The site on this acyl-CoA thioester hydrolase from Halobacteria poses a problem of mixed chemistry: hydrophobic side chains, hydroxyl groups and carboxylates lie close together across helices, a strand and loops. A binder has to cover the nonpolar surface without leaving polar groups short of partners. Here the binder is a nanobody, and all structures and effects are computed, not measured.

Target sequence: MAEFTTDVQVRFRDLDAYGHVNNAVYVTYIEQARVEYLKSIIGVGIHDLDIVLASLSVDYRQPVTDTESVEVAIDVPDLGDSSVPMEYEIRADDRVVATAESVQVAYDFETRSSKQLPDEWRETISTYHDL

Starting nanobody: QVQLQESGGGLVQAGGSLRLSCVASGRPISDDFNVWFRQAPGKERKFVAAINRKGASDAESVKGRFTISRDNAKNTVHLQMNSLKPEDTAVYYCHSIDSKKAEHYWGKGTQVTVSS

Co-folded model of the target and the binder:
Amino acid sequence: MAEFTTDVQVRFRDLDAYGHVNNAVYVTYIEQARVEYLKSIIGVGIHDLDIVLASLSVDYRQPVTDTESVEVAIDVPDLGDSSVPMEYEIRADDRVVATAESVQVAYDFETRSSKQLPDEWRETISTYHDL
Amino acid sequence: QVQLQESGGGLVQAGGSLRLSCVASGRPISDDFNVWFRQAPGKERKFVAAINRKGASDAESVKGRFTISRDNAKNTVHLQMNSLKPEDTAVYYCHSIDSKKAEHYWGKGTQVTVSS
Repeated sequence: MAEFTTDVQVRFRDLDAYGHVNNAVYVTYIEQARVEYLKSIIGVGIHDLDIVLASLSVDYRQPVTDTESVEVAIDVPDLGDSSVPMEYEIRADDRVVATAESVQVAYDFETRSSKQLPDEWRETISTYHDL
Repeated sequence: QVQLQESGGGLVQAGGSLRLSCVASGRPISDDFNVWFRQAPGKERKFVAAINRKGASDAESVKGRFTISRDNAKNTVHLQMNSLKPEDTAVYYCHSIDSKKAEHYWGKGTQVTVSS
């Protein structure tokens, strides 16, 4: 099972008054990683992608400071007919500081309905994650 | 400094063949996920073929005509393109993912033009 990982820069504006990354900002790290995943695995920028986020949940485990290197790991455990479930680990210096899950759905913005995953998405996602 | 360099593009008649190469420098790519994408003018970038340690896959539009392979001794990924059609005209990009080090690399692309 191959995970996709990407580095995320902790910025000063991400920090609360105690010098810790604000909980809401963890969601932006997840989004950054998902954007990079889609570019790398599917090859398309988010503006050209017929996809919507249907759900997201985050479990916060440990605080993060600006002195730590942050990495987000994404795994795709399975594929639905129209959905791409994703599992996340946010890591700071080798510690898992948060976990998350999301579901993305292939979506036709003109009909405002889900659509079947394009075959090309299914092929490259399946090859990367050994599905 | 990791760099990917594509070559082998050009002008070819419909029904012809080309072999694209992507030479990586700065690190070995033998354990990477390697992907060819293509982008036709005014269109979004599309998946063509991918290879990793366990196998290869390709897009339906190129199935049976294109073959991805990897020569680890030369640190090179290839795309053999047979039975080319005008709709294969695009810039072809090599992409390499090293998930262990969170590193993702893109080549600058090579033009393939298939005349009817």

Numbering is sequential along each chain, not by an antibody scheme. Mutations are always in the binder, and carry forward only when a mutant displaces the running best.

G55K/D58Y changes two CDR2 residues: G55 has no steady contact, and D58 grazes target E123. The pair is predicted to favor binding and becomes the running best. K55 rests against target T127 and Y58 still only grazes E123, while binder K54, S99 and H104 each lose a contact. Added packing or removal of an acid near E123 could explain the gain.

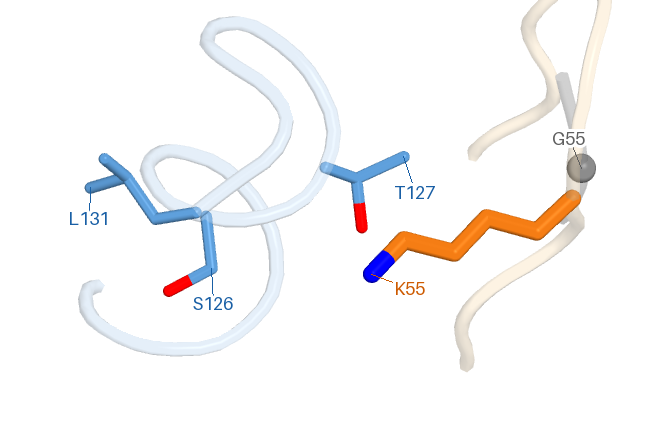
G55K beside target S126, T127 and L131, with the old side chain gray, the new one orange and target residues blue. Dashes in these pictures mark polar contacts in a single prediction; some don't hold up in repeat predictions, and the text doesn't count them.

N52Q/S99V replaces CDR2 N52, which hydrogen-bonds to the backbone of target T127, and CDR3 S99, which brushes target E3. Predicted engagement is reduced. The nanobody docks differently, with Q52 bonding to target T5 and V99 meeting target F4 and S40. The longer amide may be unable to keep the original backbone bond.

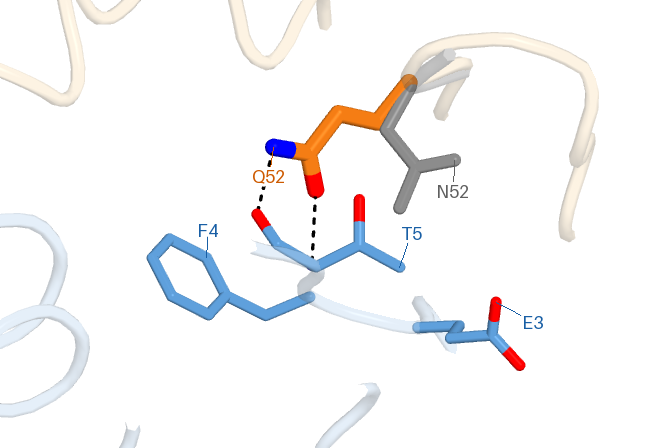
N52Q near target E3, F4 and T5, with the old binder laid onto the new pose.

F33W/H95Y enlarges two rings. F33 in CDR1 lies against target I41, T127 and Y128, and H95 in CDR3 touches and hydrogen-bonds to target S40. Modelled binding drops sharply, and no reliable pose emerges. Either larger ring could crowd the space between the target's helices.

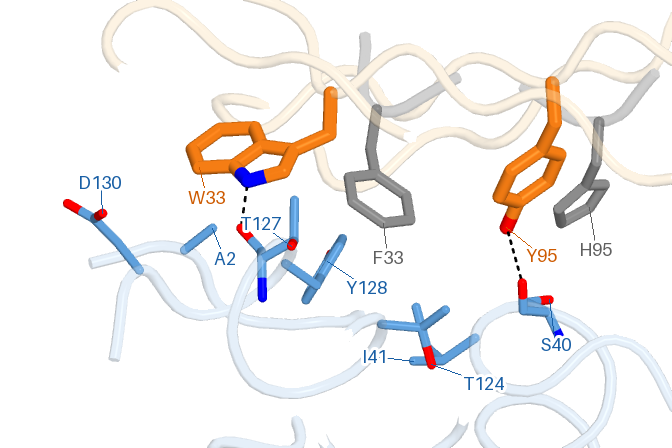
F33W/H95Y among target S40, I41, T127 and Y128.

K55F/H95S/I97E alters K55 on target T127, H95 on target S40, and CDR3 I97, which contacts target F4, S40 and Y128. With these in place, predicted binding falls steeply. The docking is uncertain, but a carboxylate between aromatic rings is plausibly costly, and serine may not reach S40.

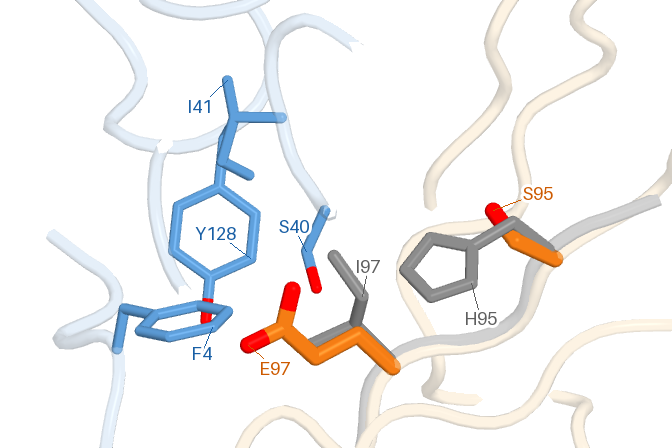
I97E and H95S near target F4, S40, I41 and Y128, laid onto the earlier pose.

S57Q/S99P changes CDR2 S57, which touches target E123 and hydrogen-bonds to target T127, along with the lightly engaged S99. Predicted binding strength is far lower than for the running best. No trustworthy pose results; glutamine may be too long beside the helix, or proline may distort CDR3.

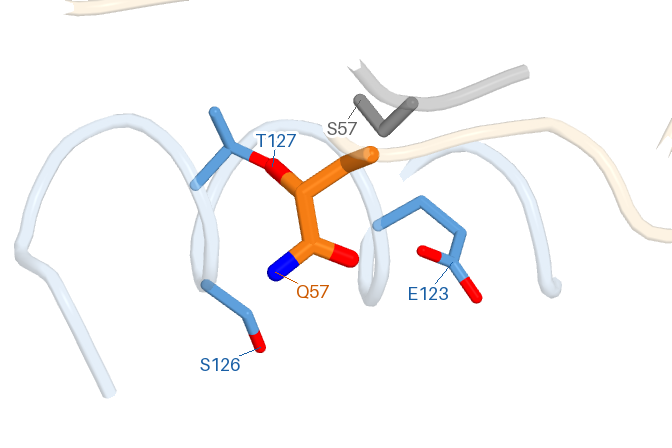
S57Q beside target E123, S126 and T127.

F33E/K54N replaces the ring on target I41, T127 and Y128, and a CDR2 lysine that skims target D130. Against the running best, it is expected to lose heavily on binding. The model cannot place it confidently, perhaps because an acid now faces a largely nonpolar patch.

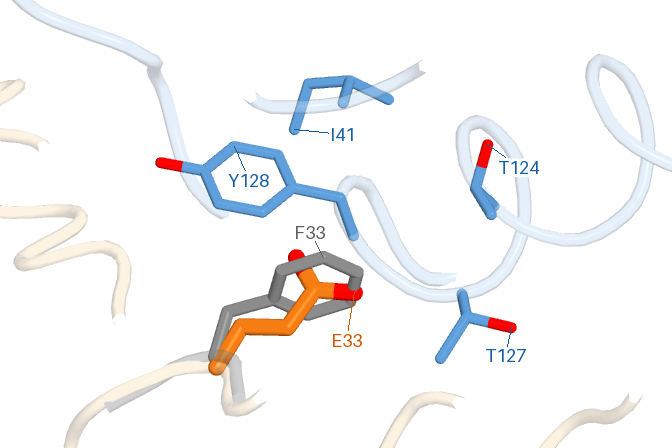
F33E near target I41, T127 and Y128, laid onto the earlier pose.

S57N/S99D revisits the serines at target E123/T127 and at target E3. The pair strongly disfavors predicted binding and leaves the pose unresolved. Asparagine adds bulk against the helix, while aspartate could be repelled by E3.

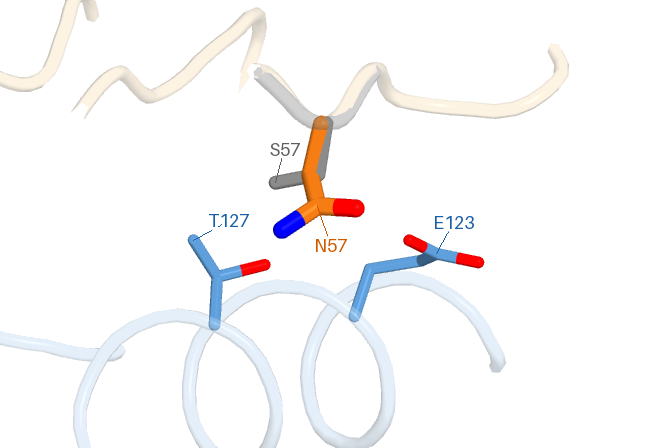
S57N beside target E123 and T127, laid onto the earlier pose.

K54Y/A102H changes K54, at the edge of target D130, and CDR3 A102, which sits against target strand residues T5, T6 and D7. Computed engagement is greatly reduced. Y54 finds no steady partner, H102 keeps only T5 of the three while hydrogen-bonding to target E71, and binder F47 leaves target E120. The bigger residue at 102 may shift the binder, at a cost the new bond does not repay.

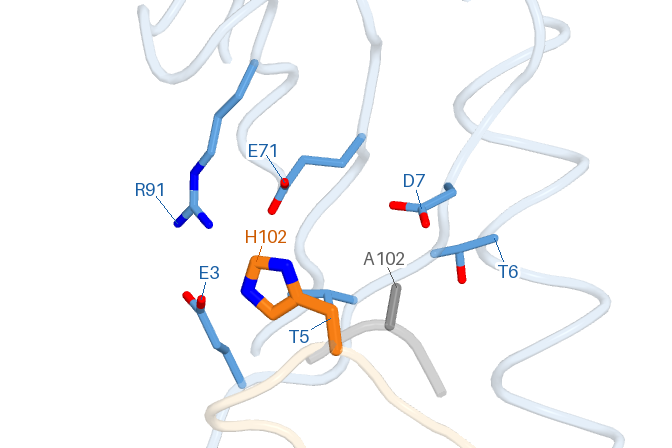
A102H near target T5, T6, D7 and E71.

S57Q/S99I/A102G changes the same two serines and the alanine on target T5, T6 and D7. Binding drops steeply, per the model, with no dependable pose. Glycine removes the methyl group facing the strand and may loosen CDR3, though S57Q also belongs to an earlier losing mutant.

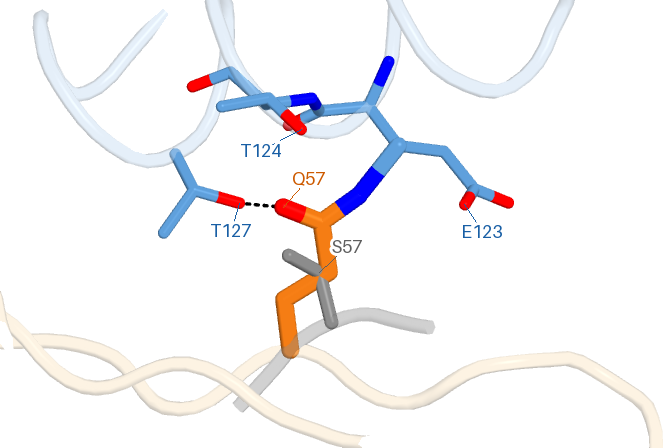
S57Q near target E123, T124 and T127.

V35P/K54N pairs V35 in CDR1, which has no steady contact, with K54 near target D130. Predicted binding stays about level, so the running best stands. P35 brushes target S40, N54 skims D130, and binder S57 gains packing on target T127. K54N appears tolerable, which points to F33E as the likelier problem in F33E/K54N.

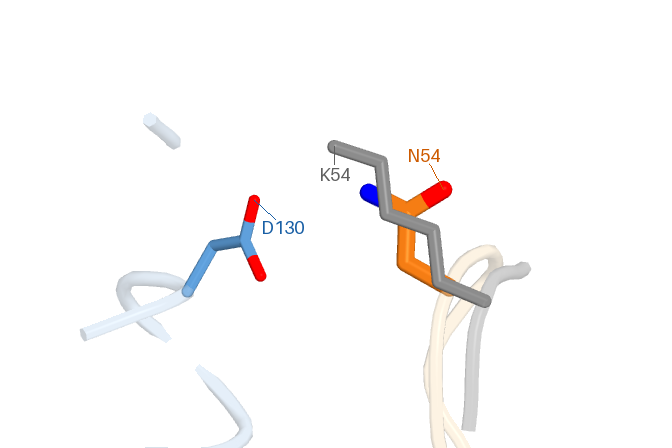
K54N beside target D130.

F33L/H104Y alters F33 on target I41, T127 and Y128, and CDR3 H104, which lies on target F4 and hydrogen-bonds to the target T5 backbone. Modelled binding strength is far below that of the running best, and the placement is unreliable. Leucine may cover the patch less well, and tyrosine lacks histidine's hydrogen-bonding geometry.

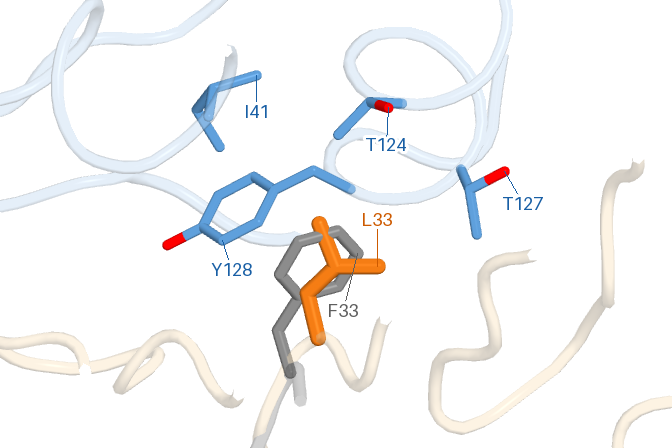
F33L among target I41, T124, T127 and Y128.

S57H/A59W puts rings in place of two small CDR2 residues, S57 on target E123 and T127 and A59 on target E120. This mutant is predicted to lose by a wide margin. With no firm pose to inspect, crowding against the helix is only a plausible explanation.

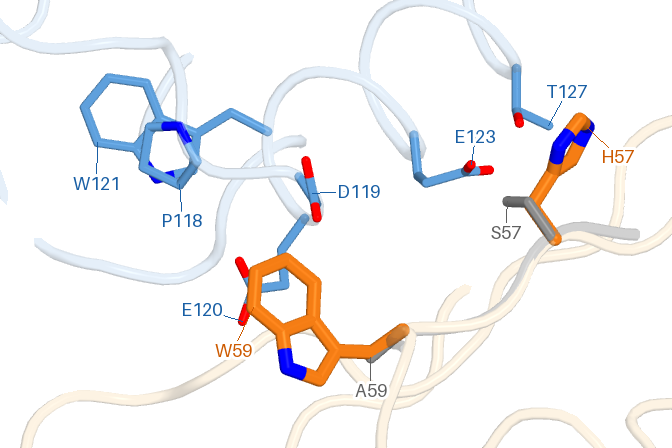
S57H/A59W near target E120, E123 and T127, laid onto the earlier pose.

F33W/S57D changes two residues that both contact target T127, with F33 also on target I41 and Y128 and S57 on target E123. It strongly disfavors binding in the model, which settles on no convincing pose. Tryptophan may again be too large, and aspartate brings a like charge toward E123.

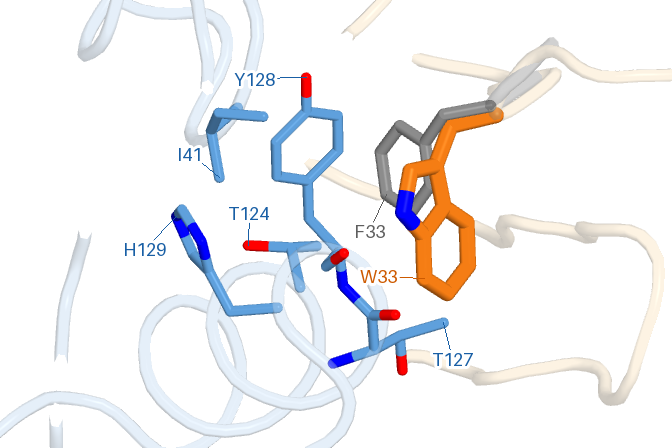
F33W near target I41, T127 and Y128, laid onto the earlier pose.

S57F/A102L adds hydrophobic bulk at S57, on target E123 and T127, and at A102, on target T5 to D7. Predicted engagement is much reduced, and the docking is again indeterminate. Both positions seem to lie too close to the target to accept large side chains.

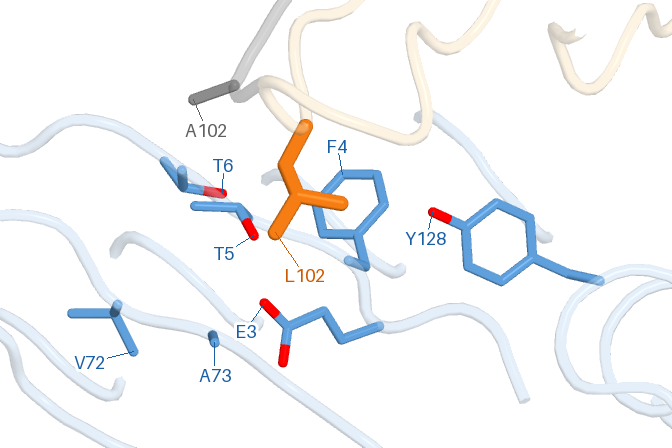
A102L near target F4, T5 and T6, laid onto the earlier pose.

K101T/A102S places hydroxyls in CDR3, where K101 grazes target T5 and A102 covers target T5 to D7. Binding drops, per the model. Both new residues hydrogen-bond to T5, but position 102 no longer packs against T6 or D7, and binder H104 loses its bond to the T5 backbone. The new bonds apparently displace a better arrangement.

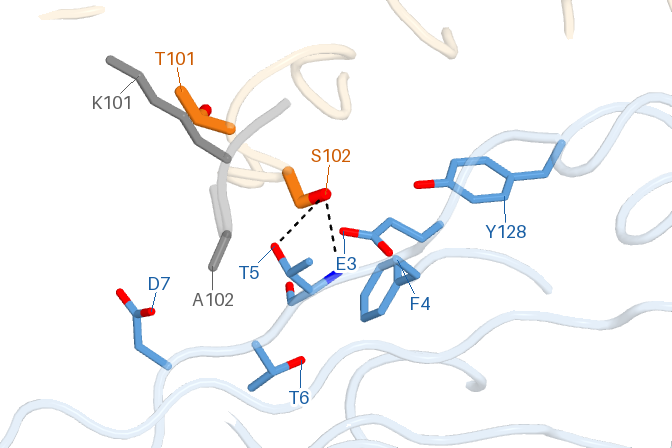
A102S and K101T along target T5, T6 and D7.

A56T/I97V changes CDR2 A56, which has no steady contact, and I97, on target F4, S40 and Y128. With these in place, predicted binding rises, and the mutant becomes the running best. T56 stays clear of the target, and V97 keeps F4 and Y128 but releases S40. Binder N52 gains packing on target T127 and a bond to the Y128 backbone, and binder S99 now touches Y128. The shorter side chain may allow closer seating, although T56 could contribute indirectly.

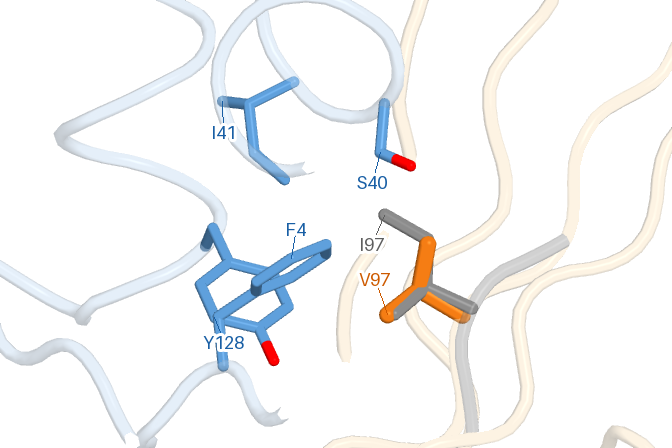
I97V among target F4, S40, I41 and Y128.

N34M/K54R/S57G changes N34 in CDR1 and K54, neither now in steady contact, plus S57 on target E123 and T127. Predicted binding strength is higher than for the running best, so all three mutations carry forward. M34 and R54 make no steady contacts, and G57 only grazes the helix. Binder F47 now packs on target E123 and the binder Y58 backbone bonds to it, while binder K63 loses its salt bridge to E123 and S99 leaves target Y128. Removing a side chain may let CDR2 settle closer, consistent with the losses of every mutant enlarging position 57, though none isolates it.

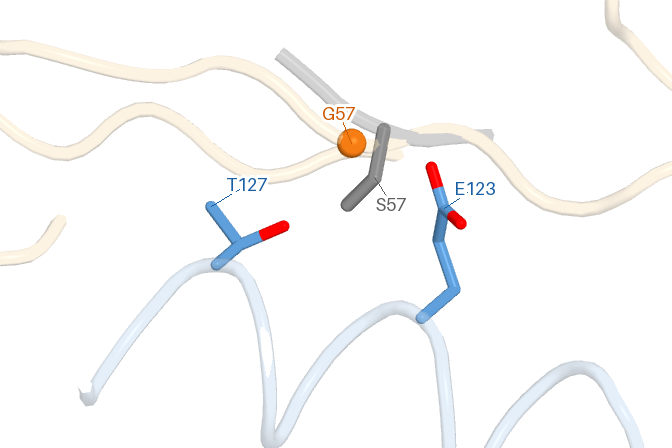
S57G beside target E123 and T127.

The best design overall is N34M/K54R/G55K/A56T/S57G/D58Y/I97V, with a confidently modelled interface and predicted binding far better than the starting nanobody's.

Final sequence: QVQLQESGGGLVQAGGSLRLSCVASGRPISDDFMVWFRQAPGKERKFVAAINRRKTGYAESVKGRFTISRDNAKNTVHLQMNSLKPEDTAVYYCHSVDSKKAEHYWGKGTQVTVSS

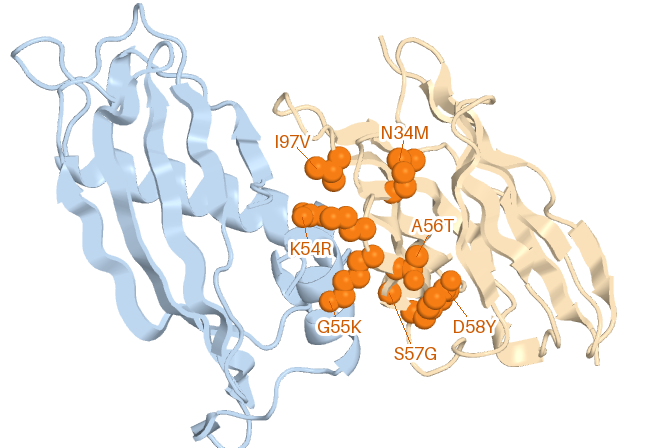
The final complex, target pale blue and binder pale orange, with side chains that differ from the start as orange spheres.

The predictions favor a close nonpolar fit around target F4, I41 and Y128, supplied by phenylalanine at binder position 33 and a compact aliphatic residue such as valine at 97. Binder framework residues extend the cover, F37 on target I42 and G43 and F47 on target E120, E123 and T124. Around this, they favor keeping well-placed hydrogen bonds: binder N52 to the target T127 and Y128 backbone, H95 to target S40, and H104 to the target T5 backbone. Binder K55 spans target T127 and D130 and bonds to the target L131 backbone.

Where the binder meets the helix and strand, the predictions favor small residues: glycine or serine at 57, and alanine at 59 and 102. Position 54 seems more forgiving. They argue against bulk at those tight positions, replacing F33, and acids facing the aromatic patch or the target's carboxylates; binder E44 near target D48 remains one such like-charge pair, untested here. Because every mutant combines mutations, these preferences are inferences from the overall pattern.